Client: How can a small helical binder grip a surface that mixes oily side chains with charges and exposed backbone? My target is the ATP-dependent dethiobiotin synthetase BioD from Xanthomonas oryzae pv. oryzae.

Target sequence: MQPPAFYVTGTDTGIGKTMGSTALLHALRARGHTAVGMKPVASGCERTPQGWRNEDALALQAASNPQPAYATLNPYALPAPLAPELAAADVGVTLSLEPITQAFAQLRAQAEVVVVEGVGGWAAPLSATLDQADLVRALQLPVVLVVGVRLGCINHARLTAAAIAADGLQCIGWIANEVDPQMERVEENIGMLRQRLAMPCWGRIPWRPDAEAAAQAQGLQLPR

Starting 64-residue binder: MTEEEIVRENVRGFKTLLKIMVDIHDINKENGTLTPEDEKKFLEIWPQIYAQYKEQKRKLKRLQ

Predicted structure:
């Protein structure tokens, strides 16, 4: 069974995919859906009493209802903050789709919706032989694009949307995440994104000086 | 899974996806954040997904 799920990608590393993913989870839950997050591959973990934990994966877990087991939502928790292939090599792991598809099936059994968060930007590979497009195709997911709103974002968003389409996949929405408090003409740039992208904006996340404090204050705001 | 079982699950999946897309659209409308450009793009994409849903429904009918 392939009940609804989304693959959340971004225009680049560090543009707030997780803020977009958690905002989407909260919006779906506010509409009465059970919704869970998944981070199939994470590179960059902190050591905790429970083991290696990725900050993005923990944020997805906390935003989920019901909350999944960490090992299920994040089957590849790679300690080093490197490209996934390099981080996997450091611990003698070869990334493959089977553990990811098995974990996805478990999450699908727990909730109506699964939000699957990608790594880096769309074209960032998972391994020497696997691209994110291979994973998205295997899971048959529609794509949601998080756009980091900063100088150059229109170029990055258009190139990313074109790459998704060239891979034979469908982007069905995008989220504006304001990542530069100094950006001039933010409204005009978002307007240009709306005109140029082929899919609707699903929401807008204003810049916040402390993302941790924003999360504590009921965090990311997609329209309710 | 048989072909019929796969197509039946696709029908359910597309139906729920179409509902979620409406829910997102309605959230933006209720909050006053729905722009004419976003509505135009929604009206272009939603029928494309609906056409995929209808195709799976027709395929399911033929397999039964």
């Amino acid at each position: 069974m392939q009940p609804p799920a989304f693959y959340v990608t971004g225009t680049d590393t560090g543009i707030g995919k997780t803020m977009g993913s958690t905002a989407l989870l909260h919006a779906l839950r506010a509409r009465g859906h059970t919704a869970v997050g998944m981070k199939p591959v994470a590179s960059g973990c902190e050591r905790t009493p429970q083991g290696w934990r990725n900050e993005d994966a923990l944020a997805l877990q906390a935003a989920s209802n019901p909350q999944p087991a960490y090992a299920t939502l994040n089957p590849y928790a790679l300690p080093a903050p490197l490209a996934p292939e390099l981080a996997a090599a450091d611990v003698g792991v070869t990334l493959s789709l089977e553990p990811i598809t098995q974990a996805f099936a478990q999450l699908r059994a727990q909730a109506e919706v699964v939000v699957v968060e990608g790594v880096g930007g769309w074209a960032a590979p998972l391994s020497a032989t696997l691209d994110q497009a291979d994973l998205v195709r295997a899971l048959q997911l529609p794509v949601v694009l998080v756009v980091g709103v900063r100088l150059g974002c229109i170029n990055h968003a258009r190139l990313t949307a074109a790459a998704i389409a060239a891979d034979g996949l469908q982007c069905i929405g995008w989220i504006a995440n304001e990542v530069d408090p100094q950006m001039e003409r933010v409204e005009e740039n978002i307007g240009m994104l709306r005109q140029r992208l082929a899919m609707p904006c699903w929401g807008r996340i204003p810049w916040r000086p402390d993302a941790e404090a924003a999360a504590q204050a009921q965090g990311l705001q997609l329209p309710r | 899974m048989t072909e019929e079982e796969i197509v039946r699950e696709n029908v359910r999946g597309f139906k729920t996806l179409l509902k979620i897309m409406v829910d997102i659209h309605d959230i933006n409308k209720e909050n006053g954040t729905l722009t004419p450009e976003d509505e135009k793009k929604f009206l272009e994409i939603w029928p494309q997904i609906y056409a995929q849903y209808k195709e799976q429904k027709r395929k399911l009918k033929r397999l039964q």

Consultant: It has to cover the oily patches while leaving polar groups with partners or access to water. All the structures and outcomes we discuss are computed predictions, not assay results.

Client: The first step puts leucine in place of Ile27, which sits in the binder's first helix against the target's Arg31 and Pro223. Would you expect that to help?

Consultant: No, predicted engagement seems unaffected. Leucine leaves Arg31 and rests on the target's Gln221, Leu222 and Pro223, apparently trading one set of contacts for a comparable one. The starting design remains the running best.

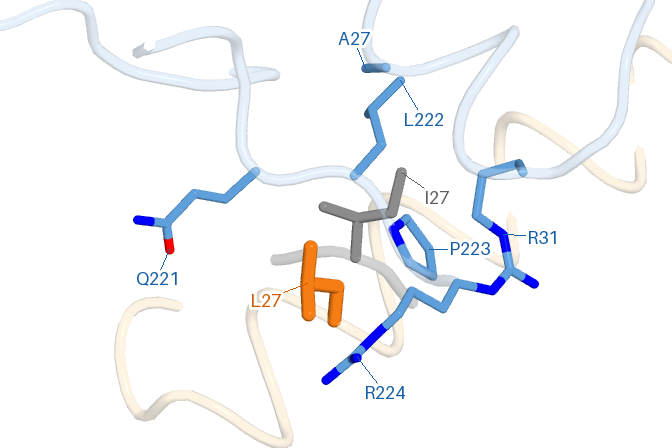
Leucine in place of Ile27 near the target's Arg31 and Pro223, with the old side chain gray, the new one orange and target residues blue. Only one of the repeated predictions is pictured each time, with dashes for its possible hydrogen bonds; a bond that most other predictions lack is treated as absent in the text.

Client: Might phenylalanine in place of Asn28, a first-helix residue that grazes the target's Cys201 and Trp202, be expected to bind more poorly?

Consultant: Yes, poorer binding is expected, and no reliable bound arrangement emerges. The ring may be too bulky there, so asparagine stays.

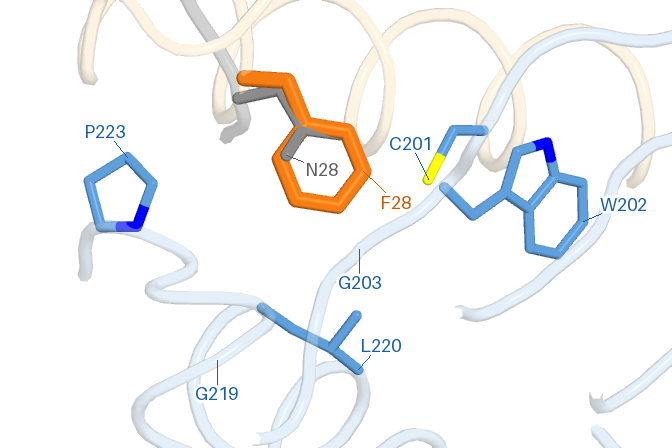
Phenylalanine in place of Asn28, near the target's Cys201 and Trp202.

Client: In the second helix, Ile49 just brushes the target's Gln170 and Ile172. With phenylalanine in its place, does the variant bind less well than the running best?

Consultant: No, it is predicted to bind about as well. The ring makes fuller contact with both residues, but to no evident benefit, and it isn't adopted.

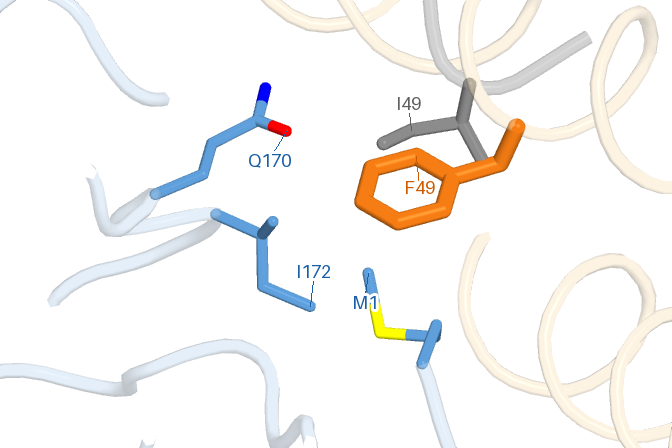
Phenylalanine in place of Ile49, beside the target's Gln170 and Ile172.

Client: Asp23, in the first helix, forms a salt bridge with the target's Arg31. Would a variant with proline in its place be preferred?

Consultant: No, the running best is predicted to bind far better, and the variant finds no convincing placement. Proline removes the charge and also breaks a helix's backbone hydrogen bonding. Either could be responsible, and aspartate stays.

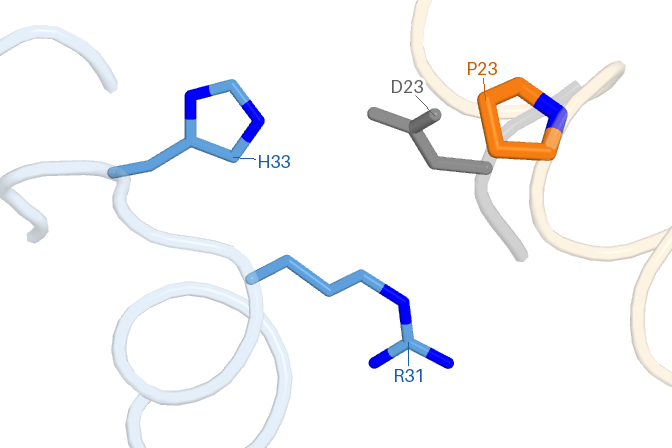
Proline in place of Asp23, near the target's Arg31 and His33.

Client: This step makes two first-helix changes: arginine in place of Thr16, which lies against the target's Pro4, and tyrosine in place of His25, which has no lasting target contact. Would you expect them to help?

Consultant: Yes, they should help, and both enter the running best. Arginine keeps the Pro4 contact and reaches the target's Glu112 to form a salt bridge, while tyrosine stays off the target. The binder's Met21 and Phe42 also settle against the target's Trp202. The new charge pair is a plausible reason, but neither change appears alone, so neither can take the credit.

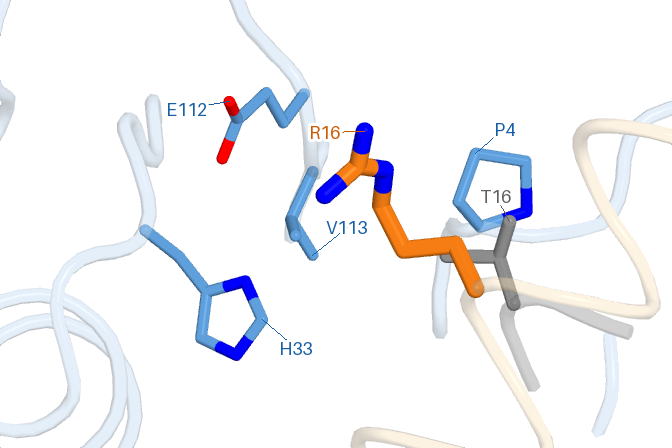
Arginine in place of Thr16, with the target's Pro4 and Glu112.

Client: Might threonine in place of Val22, a first-helix residue with no regular target contact, be expected to bind more poorly?

Consultant: No, it should bind better, and it joins the running best. Threonine makes no regular contact either, so the interface doesn't explain the gain.

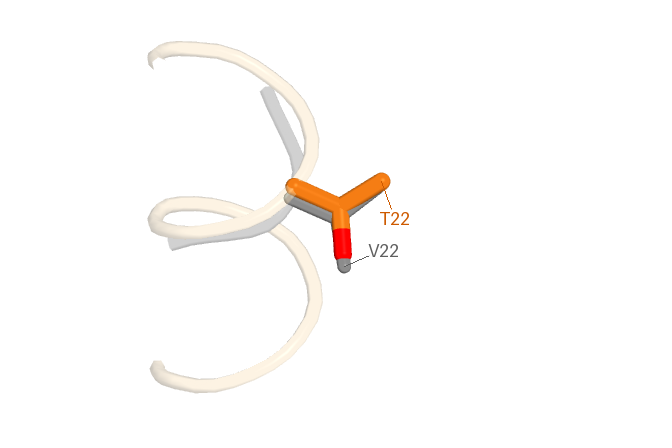
Threonine in place of Val22, with no target residue close enough to show.

Client: Leu17, in the first helix, nestles against the target's Pro3 and Phe6. With threonine in its place, does the variant bind less well?

Consultant: Yes, less well by prediction. Threonine only skims the target's Phe6, Pro142 and Ile172, and the binder's Met21 slips from the target's Trp202 to Ile172. A short, polar side chain probably covers this oily patch poorly, so leucine is kept.

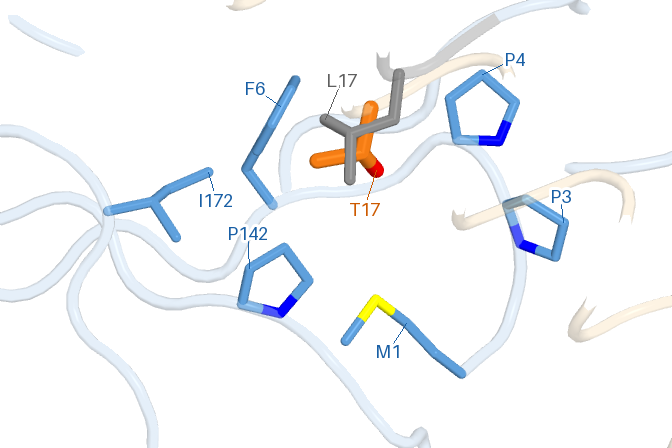
Threonine in place of Leu17, near the target's Pro3, Phe6 and Ile172.

Client: Now take leucine in place of both Met21 and Asp38. Met21, in the first helix, touches the target's Trp202. Asp38, in the second, pairs with the target's Arg194, lies against Pro200 and Cys201, and hydrogen-bonds to the Cys201 backbone. Would this variant be preferred?

Consultant: No, the running best is expected to bind far better, and the variant has no dependable pose. Leucine can form neither of aspartate's polar bonds, which is a likely cost, though the change at 21 could also contribute. Both are dropped.

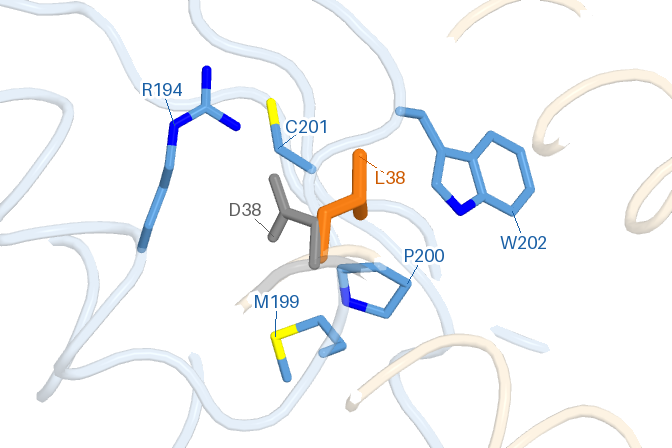
Leucine in place of Asp38, overlaid on the earlier design's pose near the target's Arg194, Pro200 and Cys201.

Client: Would you expect glutamate in place of Asp38, facing those same three target residues, to help?

Consultant: No, it should hinder engagement. The salt bridge and backbone hydrogen bond survive, but the packing against the target's Pro200 and Cys201 goes, and the binder's Thr35 loses touch with the target's Arg194. The extra methylene seems to spoil a close fit, suggesting that length matters as well as charge. Aspartate stays.

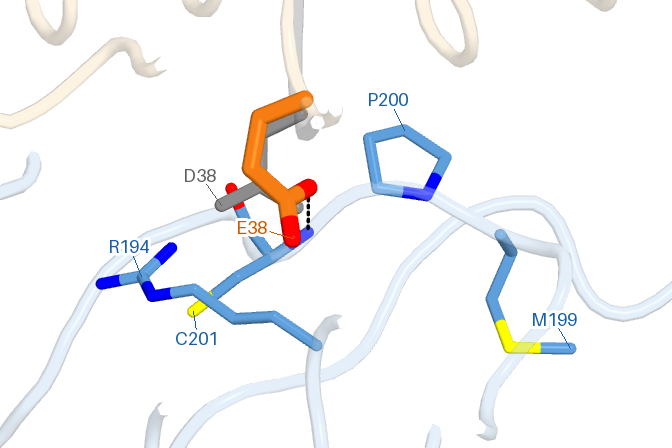
Glutamate in place of Asp38, with the target's Arg194, Pro200 and Cys201.

Client: Lys41, in the second helix, hydrogen-bonds to the backbone of the target's Arg194 and Leu197 and lies along Met199 and Pro200. Might tyrosine in its place be expected to bind more poorly?

Consultant: Yes, much poorer binding is expected, with no trustworthy complex, so lysine is retained. Its slim, flexible chain can bring a positive group to several backbone oxygens at once, which a stiff ring probably can't imitate.

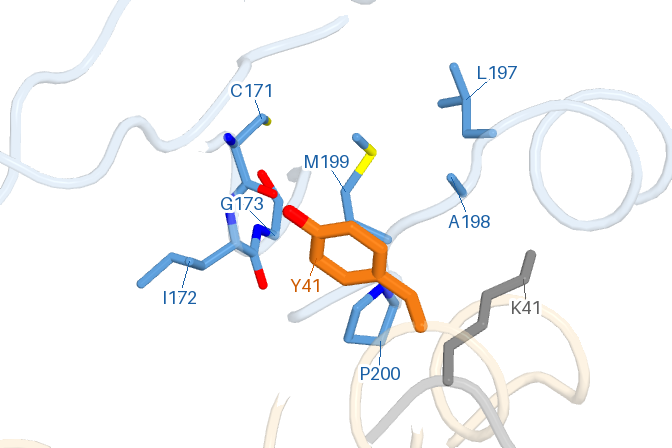
Tyrosine in place of Lys41, overlaid on the earlier design's pose near the target's Leu197, Met199 and Pro200.

Client: Pro47 sits in the second helix without any consistent target contact. With lysine in its place, does the variant bind less well?

Consultant: No, it is predicted to bind better and becomes the running best. Lysine has no consistent contact either. Removing a proline may steady the helix that carries the binder's Asp38 and Lys41, though that is an inference.

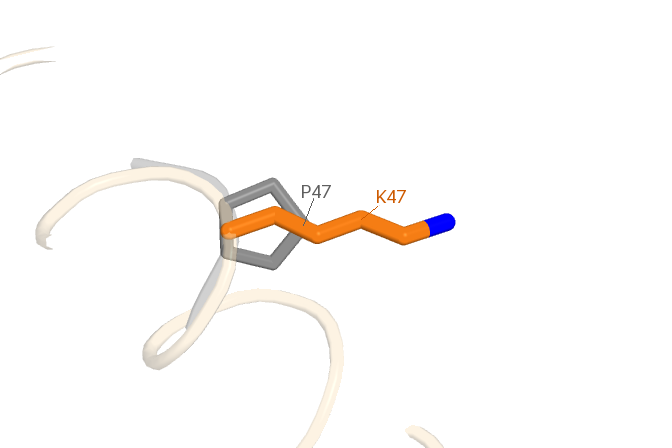
Lysine in place of Pro47, with no target residue near enough to show.

Client: In the running best, the first helix's Asn28 hydrogen-bonds to the backbone of the target's Trp202. Would a variant with histidine in its place be preferred?

Consultant: No, the running best is modelled as the better binder and keeps asparagine. Histidine preserves the hydrogen bond and even adds packing against Trp202, so the contacts don't account for the loss. Together with the phenylalanine result, it suggests that rings fit poorly here.

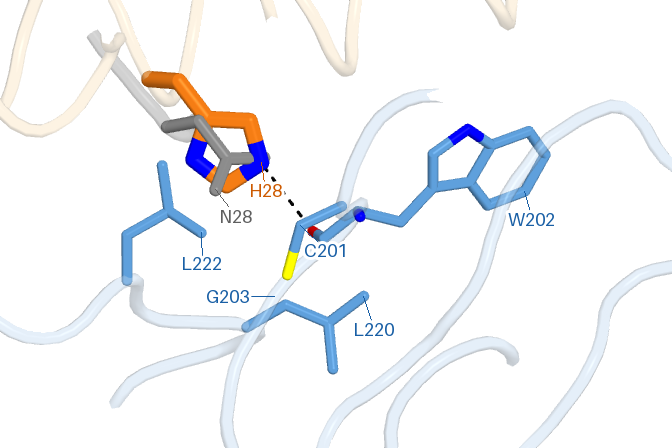
Histidine in place of Asn28, beside the target's Cys201 and Trp202.

Client: Would you expect histidine in place of Ile24, which presses on the target's Trp202 from the first helix, to help?

Consultant: No, it should hinder engagement severely, and no credible bound structure emerges. A flat, polar ring is probably a poor substitute for branched hydrocarbon against this tryptophan. Isoleucine stays.

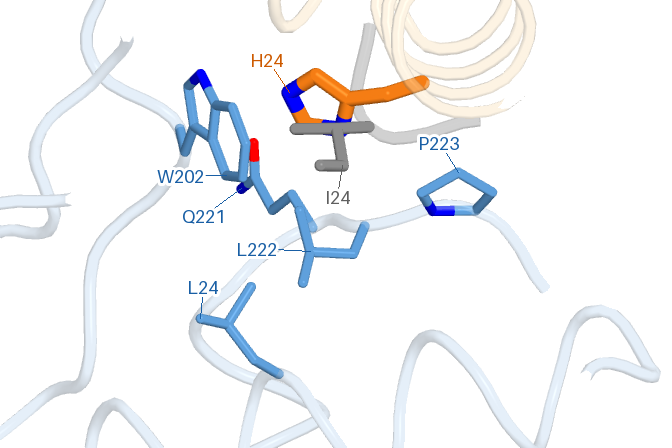
Histidine in place of Ile24, near the target's Leu24 and Trp202.

Client: Might isoleucine in place of Val7, early in the first helix and without stable target contact, be expected to bind more poorly?

Consultant: No, binding should be similar. Isoleucine also stays clear of the target, so its extra carbon presumably has little to act on. The running best is unchanged.

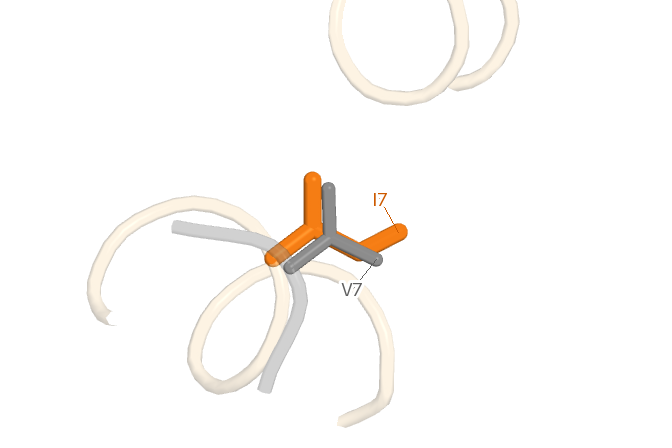
Isoleucine in place of Val7, with no target residue close enough to draw.

Client: Glu30, in the first helix, forms a salt bridge with the target's Arg31. With aspartate in its place, does the variant bind less well?

Consultant: No, about as well by prediction, and glutamate stays. The shorter side chain loses the bridge, but the binder's Asp23 also pairs with that arginine, which may make this link dispensable.

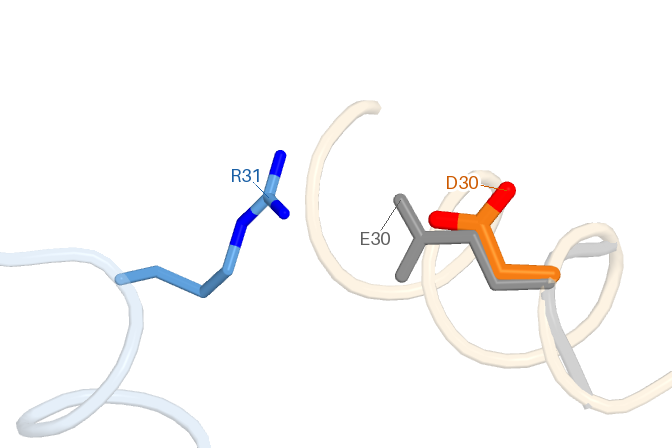
Aspartate in place of Glu30, near the target's Arg31.

Client: Which design comes out best overall?

Consultant: The one with arginine in place of Thr16, threonine in place of Val22, tyrosine in place of His25 and lysine in place of Pro47. It is predicted to bind far better than the start, with a confidently modelled interface, although only the arginine among those four consistently touches the target.

Its sequence is: MTEEEIVRENVRGFKRLLKIMTDIYDINKENGTLTPEDEKKFLEIWKQIYAQYKEQKRKLKRLQ

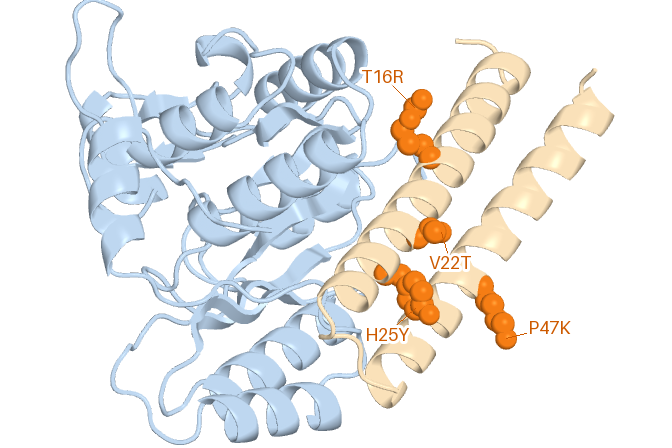
The whole final complex, with the target pale blue, the binder pale orange and side chains that differ from the start as orange spheres.

Client: So what does this target want from a binder?

Consultant: The predictions favor a hydrophobic face with well-fitted polar contacts around it. The binder's Leu17 and Ile20 cover the target's Phe6, its Met21, Ile24 and Phe42 meet the target's Trp202, and its Ile45 rests on the target's Ile172.

On the polar side, they favor a short acid at binder position 38 for the target's Arg194, with lysine at 41 and asparagine at 28 to bond to the target's backbone. The best design also sets Arg16 against the target's Glu112, and Asp23, Asp26 and Glu30 around the target's Arg31, though the bridge from 30 appears optional.

They argue against threonine at binder position 17, histidine at 24, rings at 28 or 41, a longer acid at 38, and helix-interrupting proline at 23 or 47.